The target was a DUF4031 domain-containing protein from Actinomycetes.

Target sequence: MIYVDPPEWPGHGRLWSHLISDESFEELHAFAERVGIPRQAFERDHYDVIADRYPSVIEAGAQPVSTRRIVELLQQSGLRRRKGS

Starting minibinder sequence: MTILEIAEELYNGDEDSQIALYEEIKKQYPGIIPESVEPEDVPYMSGDIIKALLSQPEGKKAIEQVEDPEQREEFRAYAESNLEYYNQ

The predicted pose of the binder on its target:
């Protein structure tokens, strides 16, 4: 399933959200391509989505969740690791 | 702590040190960490916090003072993340 948090992360005078999959990067890349989010927005385990595009990714099927839920989902799926172990 | 010291700890520090930075970052740079993020989340969101800090004018200026060329380029990548594709 695809998830997105509210656009609350600051950058370059804009606000940004994270778009993730809880299953695979393949699912995530396919979703991003369908909605027209550029590949350059992909970083390690997520796409950065500018606030202007937040409604459109939800309309395309991304589940709106909190930023904390994004962290939990990445941890549970194993797609993001904590530094140092 | 300086903005570079915070960024270096988030980049290279251990989990407990990064968690301890939560209060200092919220105090010095209000709005950088979303309210729903808790101290325990910081090690998982360290890259996002570095991007938010270093994309500010203060962070961009401070990067030029980094002596290690490899570290300077890493911090520039954070500071300039997504800039190119949105500002053509």

All structures and changes in binding described here were computed predictions, and none was measured in the laboratory.

The first step, L10A+E15D, left predicted binding about the same. Position 10, in the binder's first helix, had no lasting contact with the target as either residue. In the second helix, Glu15 had formed a salt bridge with target Arg82, which the shorter aspartate did not keep, and a bridge from binder Asp48 to target Arg80 also disappeared. Neither seemed essential at this stage. The starting design remained the current lead.

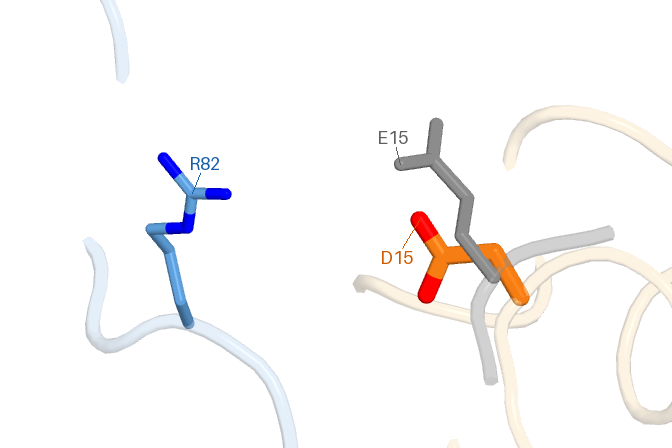
The E15D swap near target Arg82, with the old side chain in gray, the new one in orange and the target in blue. Here and below, any dashes link polar atoms that lie close in one sampled model; the text follows the consensus of the predictions, so the two can differ.

I32L+S81A was predicted to be tolerated but brought no gain, and was not kept. Both positions lay in binder loops. Leucine, like isoleucine, only grazed target Trp9 and Pro10. Position 81 hydrogen-bonded to target His12 through the backbone, so that bond survived the removal of the serine hydroxyl.

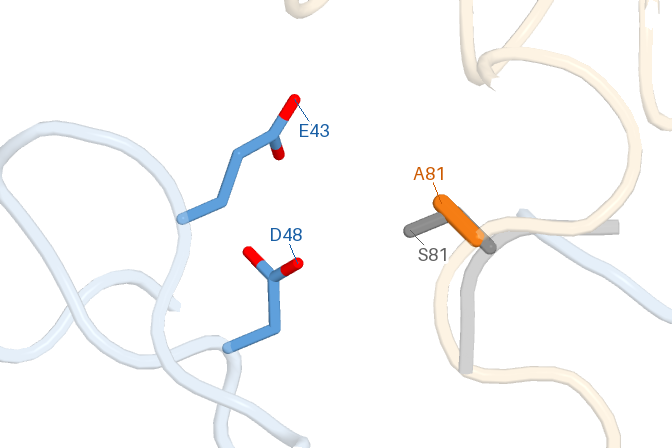
The S81A swap, shown with target Glu43 and Asp48.

M45F, in the binder's third helix, made little difference to the prediction. Methionine had rested against target Trp9 and Val71, and the broader phenylalanine ring also reached His18 and Thr67. Binder Ser36 gained a hydrogen bond to target Glu8, but binder Asp48 lost its bridge to target Arg80, and binder Lys51 its packing against target Glu43. These changes may have cancelled out, and the current lead stood.

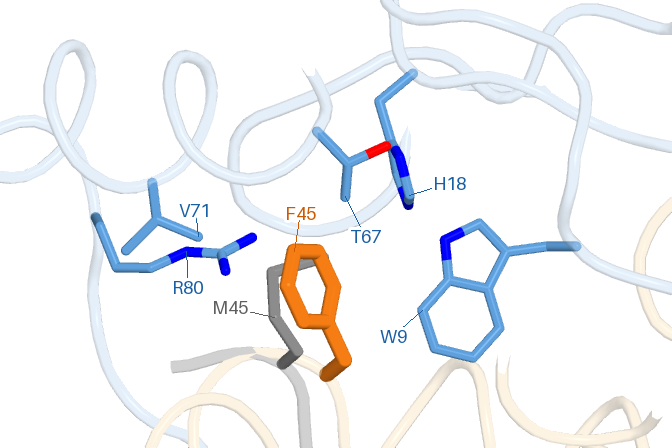
The M45F swap among target Trp9, His18, Thr67, Val71 and Arg80.

D41M+M45F+E84N was predicted to boost binding and became the current lead. Phe45 made the same contacts as in the preceding step, while loop position 84 had no persistent partner before or after. One helical turn from Phe45, Asp41 had bridged to target Arg68 and touched Val71. Methionine gave up the charge and lay against Thr67, Arg68 and Val71. Since M45F alone had been neutral, a continuous nonpolar surface formed by Met41 and Phe45 was a plausible explanation, although D41M was not separated from the other swaps.

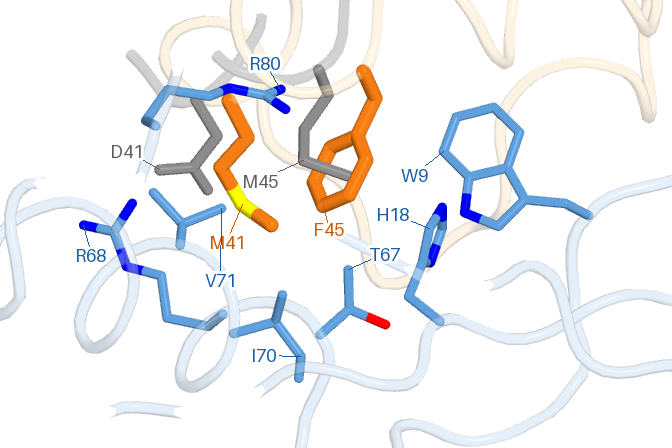
The M45F and D41M swaps beside target Trp9, His18, Thr67, Arg68, Ile70, Val71 and Arg80.

With D48Y, the modelled interaction got weaker. Binder Asp48, in the third helix, had touched target Trp9 and His18 and hydrogen-bonded to the histidine, despite lying near the target's own Asp48. Tyrosine removed that pairing of like charges and contacted all three residues, but lost the hydrogen bond. The site apparently suited a compact polar group better than a large ring, and the swap was dropped.

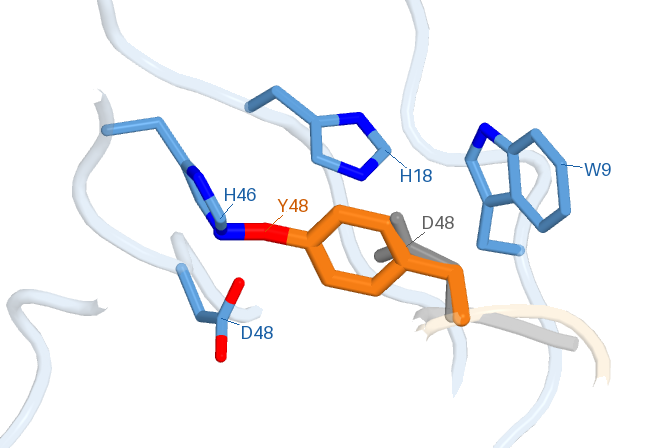
The D48Y swap with target Trp9, His18, His46 and Asp48.

Y44Q came out ahead in the prediction. On the same helix, tyrosine had leaned against target Val71, Gln75 and Arg80, with a hydrogen bond to Gln75 and a backbone one to Arg80. Glutamine stayed against Val71 and hydrogen-bonded to target Asp45 and Arg80, while binder Met41 lost touch with target Thr67. An amide can both donate and accept hydrogen bonds, which probably suited a spot flanked by an acid and a base. Gln44 joined the current lead.

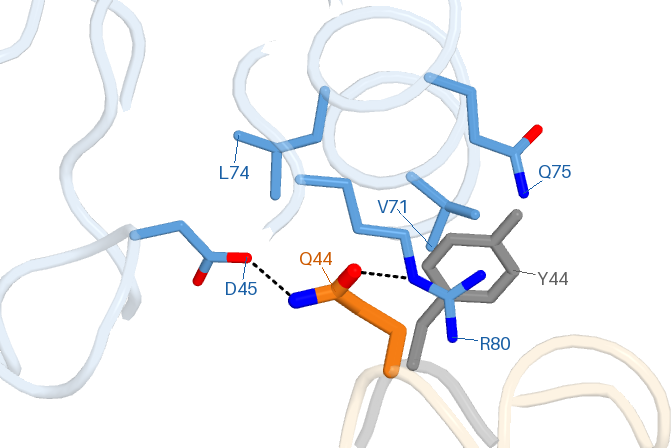
The Y44Q swap with target Asp45, Val71, Leu74, Gln75 and Arg80.

E15N+I32L+N82H was a far poorer predicted binder and was set aside. Binder Glu15 had by then been bridging to both Arg80 and Arg82 of the target, whereas neutral asparagine only brushed Arg82. Leu32 again made glancing contact. In the binder's C-terminal loop, Asn82 had touched target Trp16 and hydrogen-bonded to target Asp48. Histidine instead sat against His12 and Trp16 and bonded to the latter, while the backbone bond to His12 passed from binder Ser81 to Ala79. Both the lost bridges and the altered loop could have contributed.

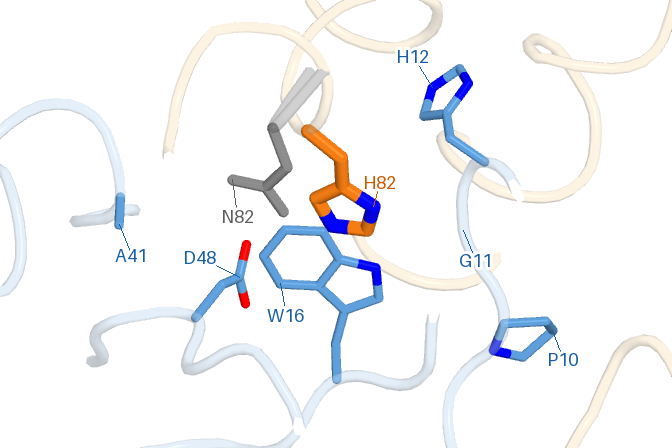
The N82H swap with target Pro10, Gly11, His12, Trp16, Ala41 and Asp48.

N82F on its own was predicted to diminish binding. The ring contacted target Gly11, His12 and Trp16 but could offer no side-chain hydrogen bond to target Asp48, and the backbone bond to His12 again moved to binder Ala79. A bulky residue here seemed to rearrange the loop unfavorably, so Asn82 stayed.

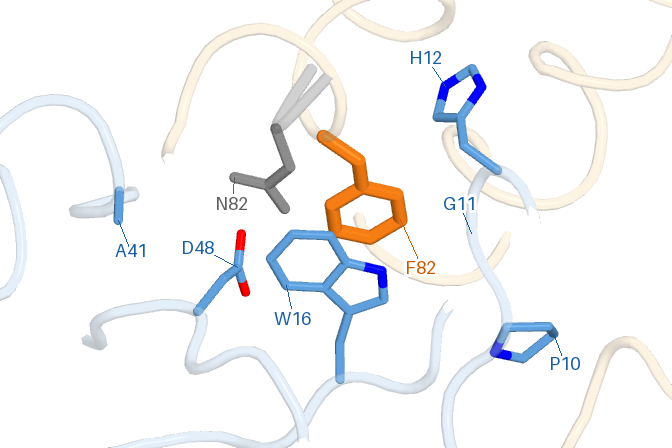
The N82F swap with target Pro10, Gly11, His12, Trp16, Ala41 and Asp48.

The modelled interaction got much weaker with E15R+F45T+I49L, which was rejected. Arginine at 15 set a positive charge opposite target Arg80 and Arg82 and lost both bridges. The small Thr45 kept only Trp9 of the target residues that phenylalanine had covered, while Leu49 touched Trp9 just as isoleucine had. Binder Gln44 also lost its hydrogen bonds. Charge reversal and reduced packing were both likely costs, but their shares could not be told apart.

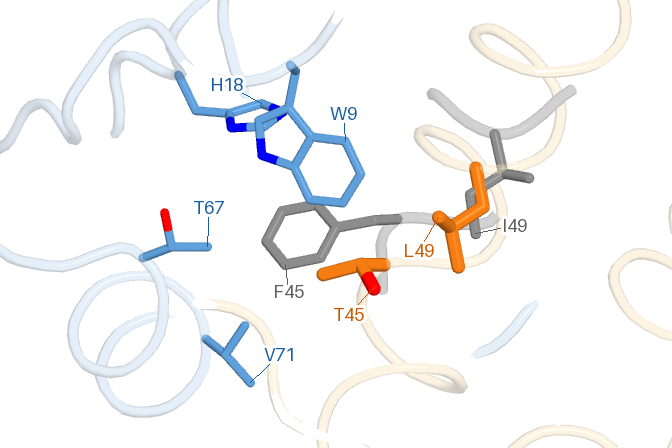
The F45T and I49L swaps with target Trp9, His18, Thr67 and Val71.

M41H+D48E+K51R, all on the third helix, was predicted to be severely damaging and was discarded. His41 still met target Arg68 and Val71. Glu48 kept the hydrogen bond to target His18 but no longer packed against it. The clearest change was at 51, where lysine had bridged to target Glu43 and Asp48 and arginine found no stable partner. Preserving charge did not preserve those bridges, though no single swap could be blamed.

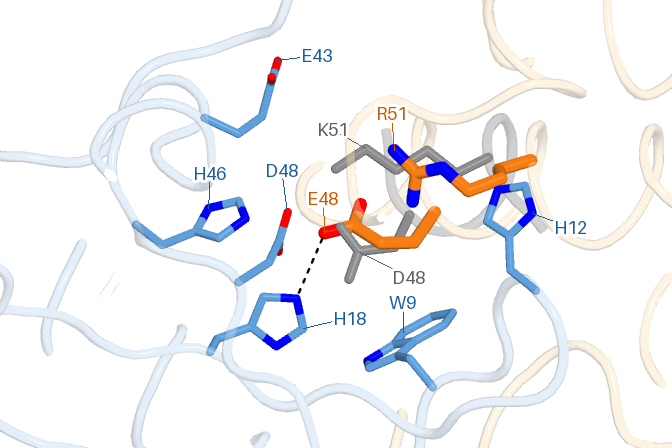
The D48E and K51R swaps with target Trp9, His12, His18, Glu43, His46 and Asp48.

I33Y+E40V+Y85M came out behind in the prediction, leaving the current lead unchanged. The loop swaps added contact: Tyr33 settled against target Trp9, which isoleucine had only skimmed, and Met85 reached target Pro38 as well as Gln40 and Ala41. In the third helix, however, Val40 lost the glutamate's bridge to target Arg68. Binder Ser36, Lys51 and Asn82 each lost a polar contact too, and together these losses may have outweighed the extra packing.

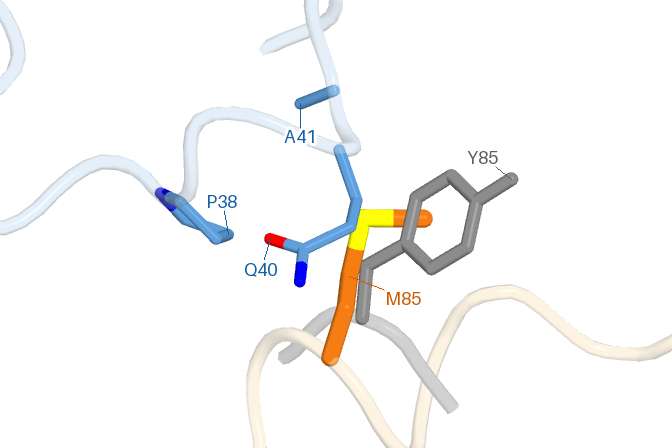
The Y85M swap beside target Pro38, Gln40 and Ala41.

Y11K+F45E+S55A was predicted to diminish binding sharply and was not carried forward. Tyr11 had rested against target Lys83, whereas lysine made a backbone hydrogen bond to it, and position 55 remained at the fringe of target His12. Glu45 kept Trp9 but lost His18, Thr67 and Val71, as threonine had. Placing a charge on this largely nonpolar patch was probably costly, although the swap was not tested alone.

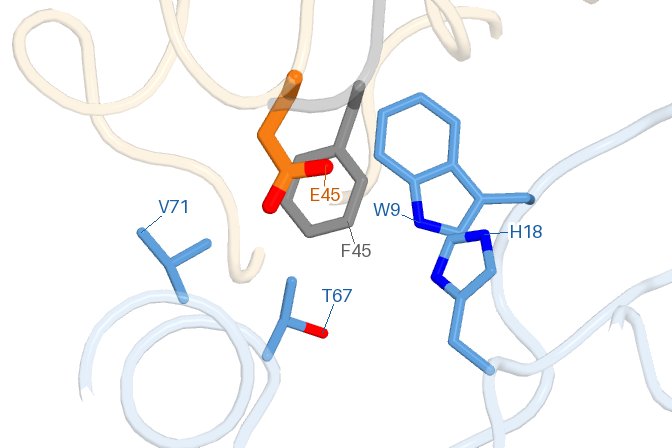
The F45E swap with target Trp9, His18, Thr67 and Val71.

Y29F+Q44Y gave a poorer predicted binder, so Gln44 was retained. Loop position 29 stayed clear of the target. The restored Tyr44 recovered its contacts with target Gln75 but gave up the bond to target Asp45, and binder Glu15 lost its bridge to target Arg80. This agreed with the earlier preference for glutamine.

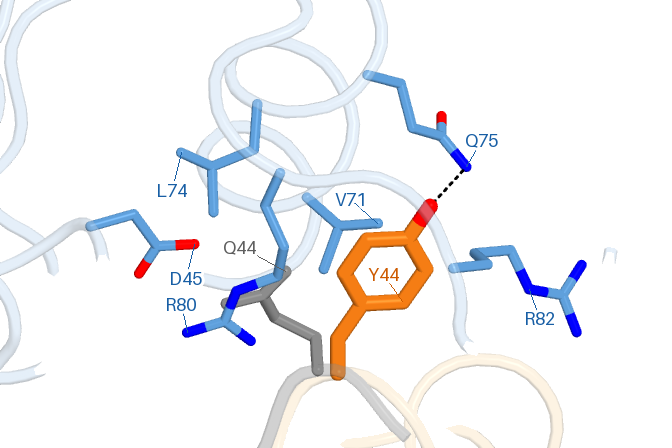
The Q44Y swap with target Asp45, Val71, Leu74, Gln75, Arg80 and Arg82.

V37T+E38Q, in the loop before the third helix, weakened the modelled interaction and was dropped. Threonine touched target Trp9 as valine had, but brought a hydroxyl to a nonpolar contact. Glutamine could not maintain the salt bridge to target Arg68, and binder Met41 slipped off target Val71. Both swaps roughly preserved shape, suggesting that polarity or charge mattered here.

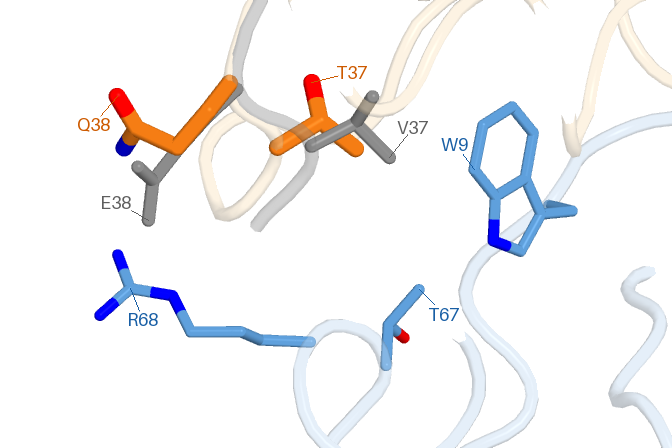
The V37T and E38Q swaps with target Trp9, Thr67 and Arg68.

A52N+L83E was predicted to be advantageous and became the current lead. Ala52, in the third helix, had scarcely reached target Pro10, whereas asparagine lay against it and hydrogen-bonded to its backbone. Loop residue Glu83 touched target His12 as leucine had. Elsewhere, binder Glu74 gained a bridge to target Lys83, and binder Tyr85 met target Ile50. The new backbone bond offered a reasonable explanation, but neither swap was isolated.

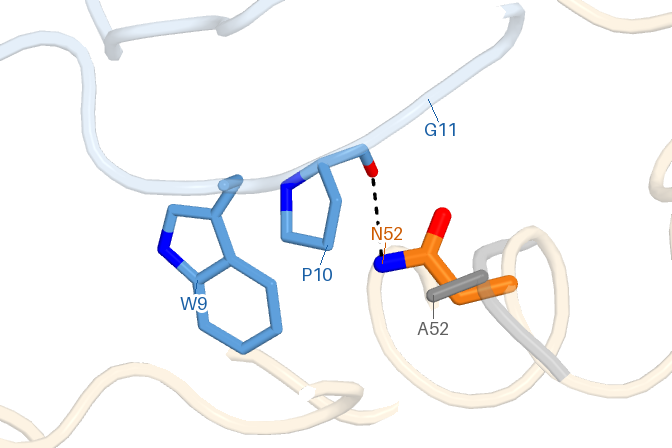
The A52N swap beside target Trp9, Pro10 and Gly11.

N82H, now made alone, came out behind in the prediction and was not adopted. This time histidine kept the hydrogen bond to target Asp48 and added contact with His12, yet binder Tyr11 and Glu74 lost their polar links to target Lys83. The local contacts did not explain the decline. Taken with N82F, it suggested that a ring fitted this position less well than asparagine.

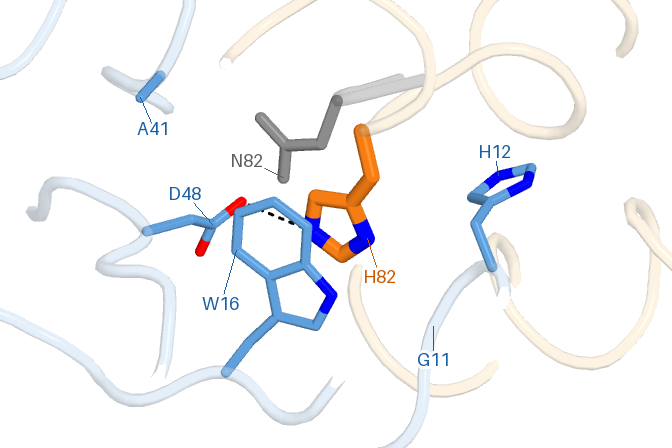
The N82H swap with target Gly11, His12, Trp16, Ala41 and Asp48.

The best design overall carried D41M+Y44Q+M45F+A52N+L83E+E84N. It was a far better predicted binder than the start, and its interface was modelled with confidence.

Final sequence: MTILEIAEELYNGDEDSQIALYEEIKKQYPGIIPESVEPEMVPQFSGDIIKNLLSQPEGKKAIEQVEDPEQREEFRAYAESNENYYNQ

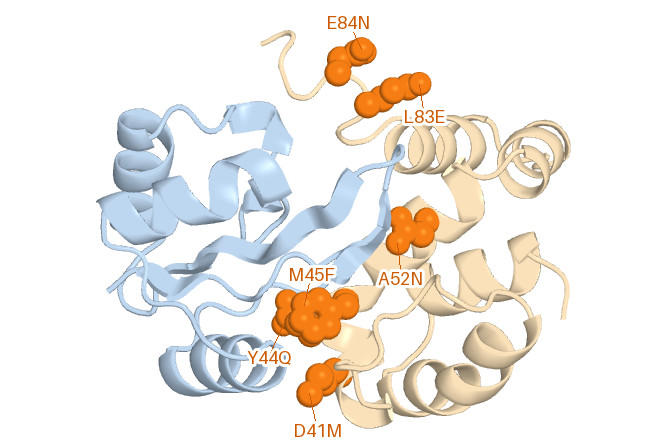
The whole final complex, with the target in pale blue, the binder in pale orange and the side chains that differ from the start as orange spheres.

The predictions favored a binder whose third helix covered target Trp9 and Val71 with nonpolar side chains: methionine at 41, phenylalanine at 45 and isoleucine at 49, supported by Val37 in the preceding loop. Around this patch they favored well-placed polar groups on the binder, namely glutamine at 44 for target Asp45 and Arg80, aspartate at 48 for His18, asparagine at 52 for the Pro10 backbone and asparagine at 82 for target Asp48. The preferred charges were complementary, with binder Glu15 facing target Arg80 and Arg82, binder Glu38 and Glu40 facing target Arg68, and binder Lys51 facing target Glu43 and Asp48. Rings at binder positions 44, 48 and 82 were disfavored on the evidence of single swaps. Combined swaps also argued, less directly, against a small polar or charged residue at 45, against removing the charge at 15, 38 or 40, and against replacing Lys51.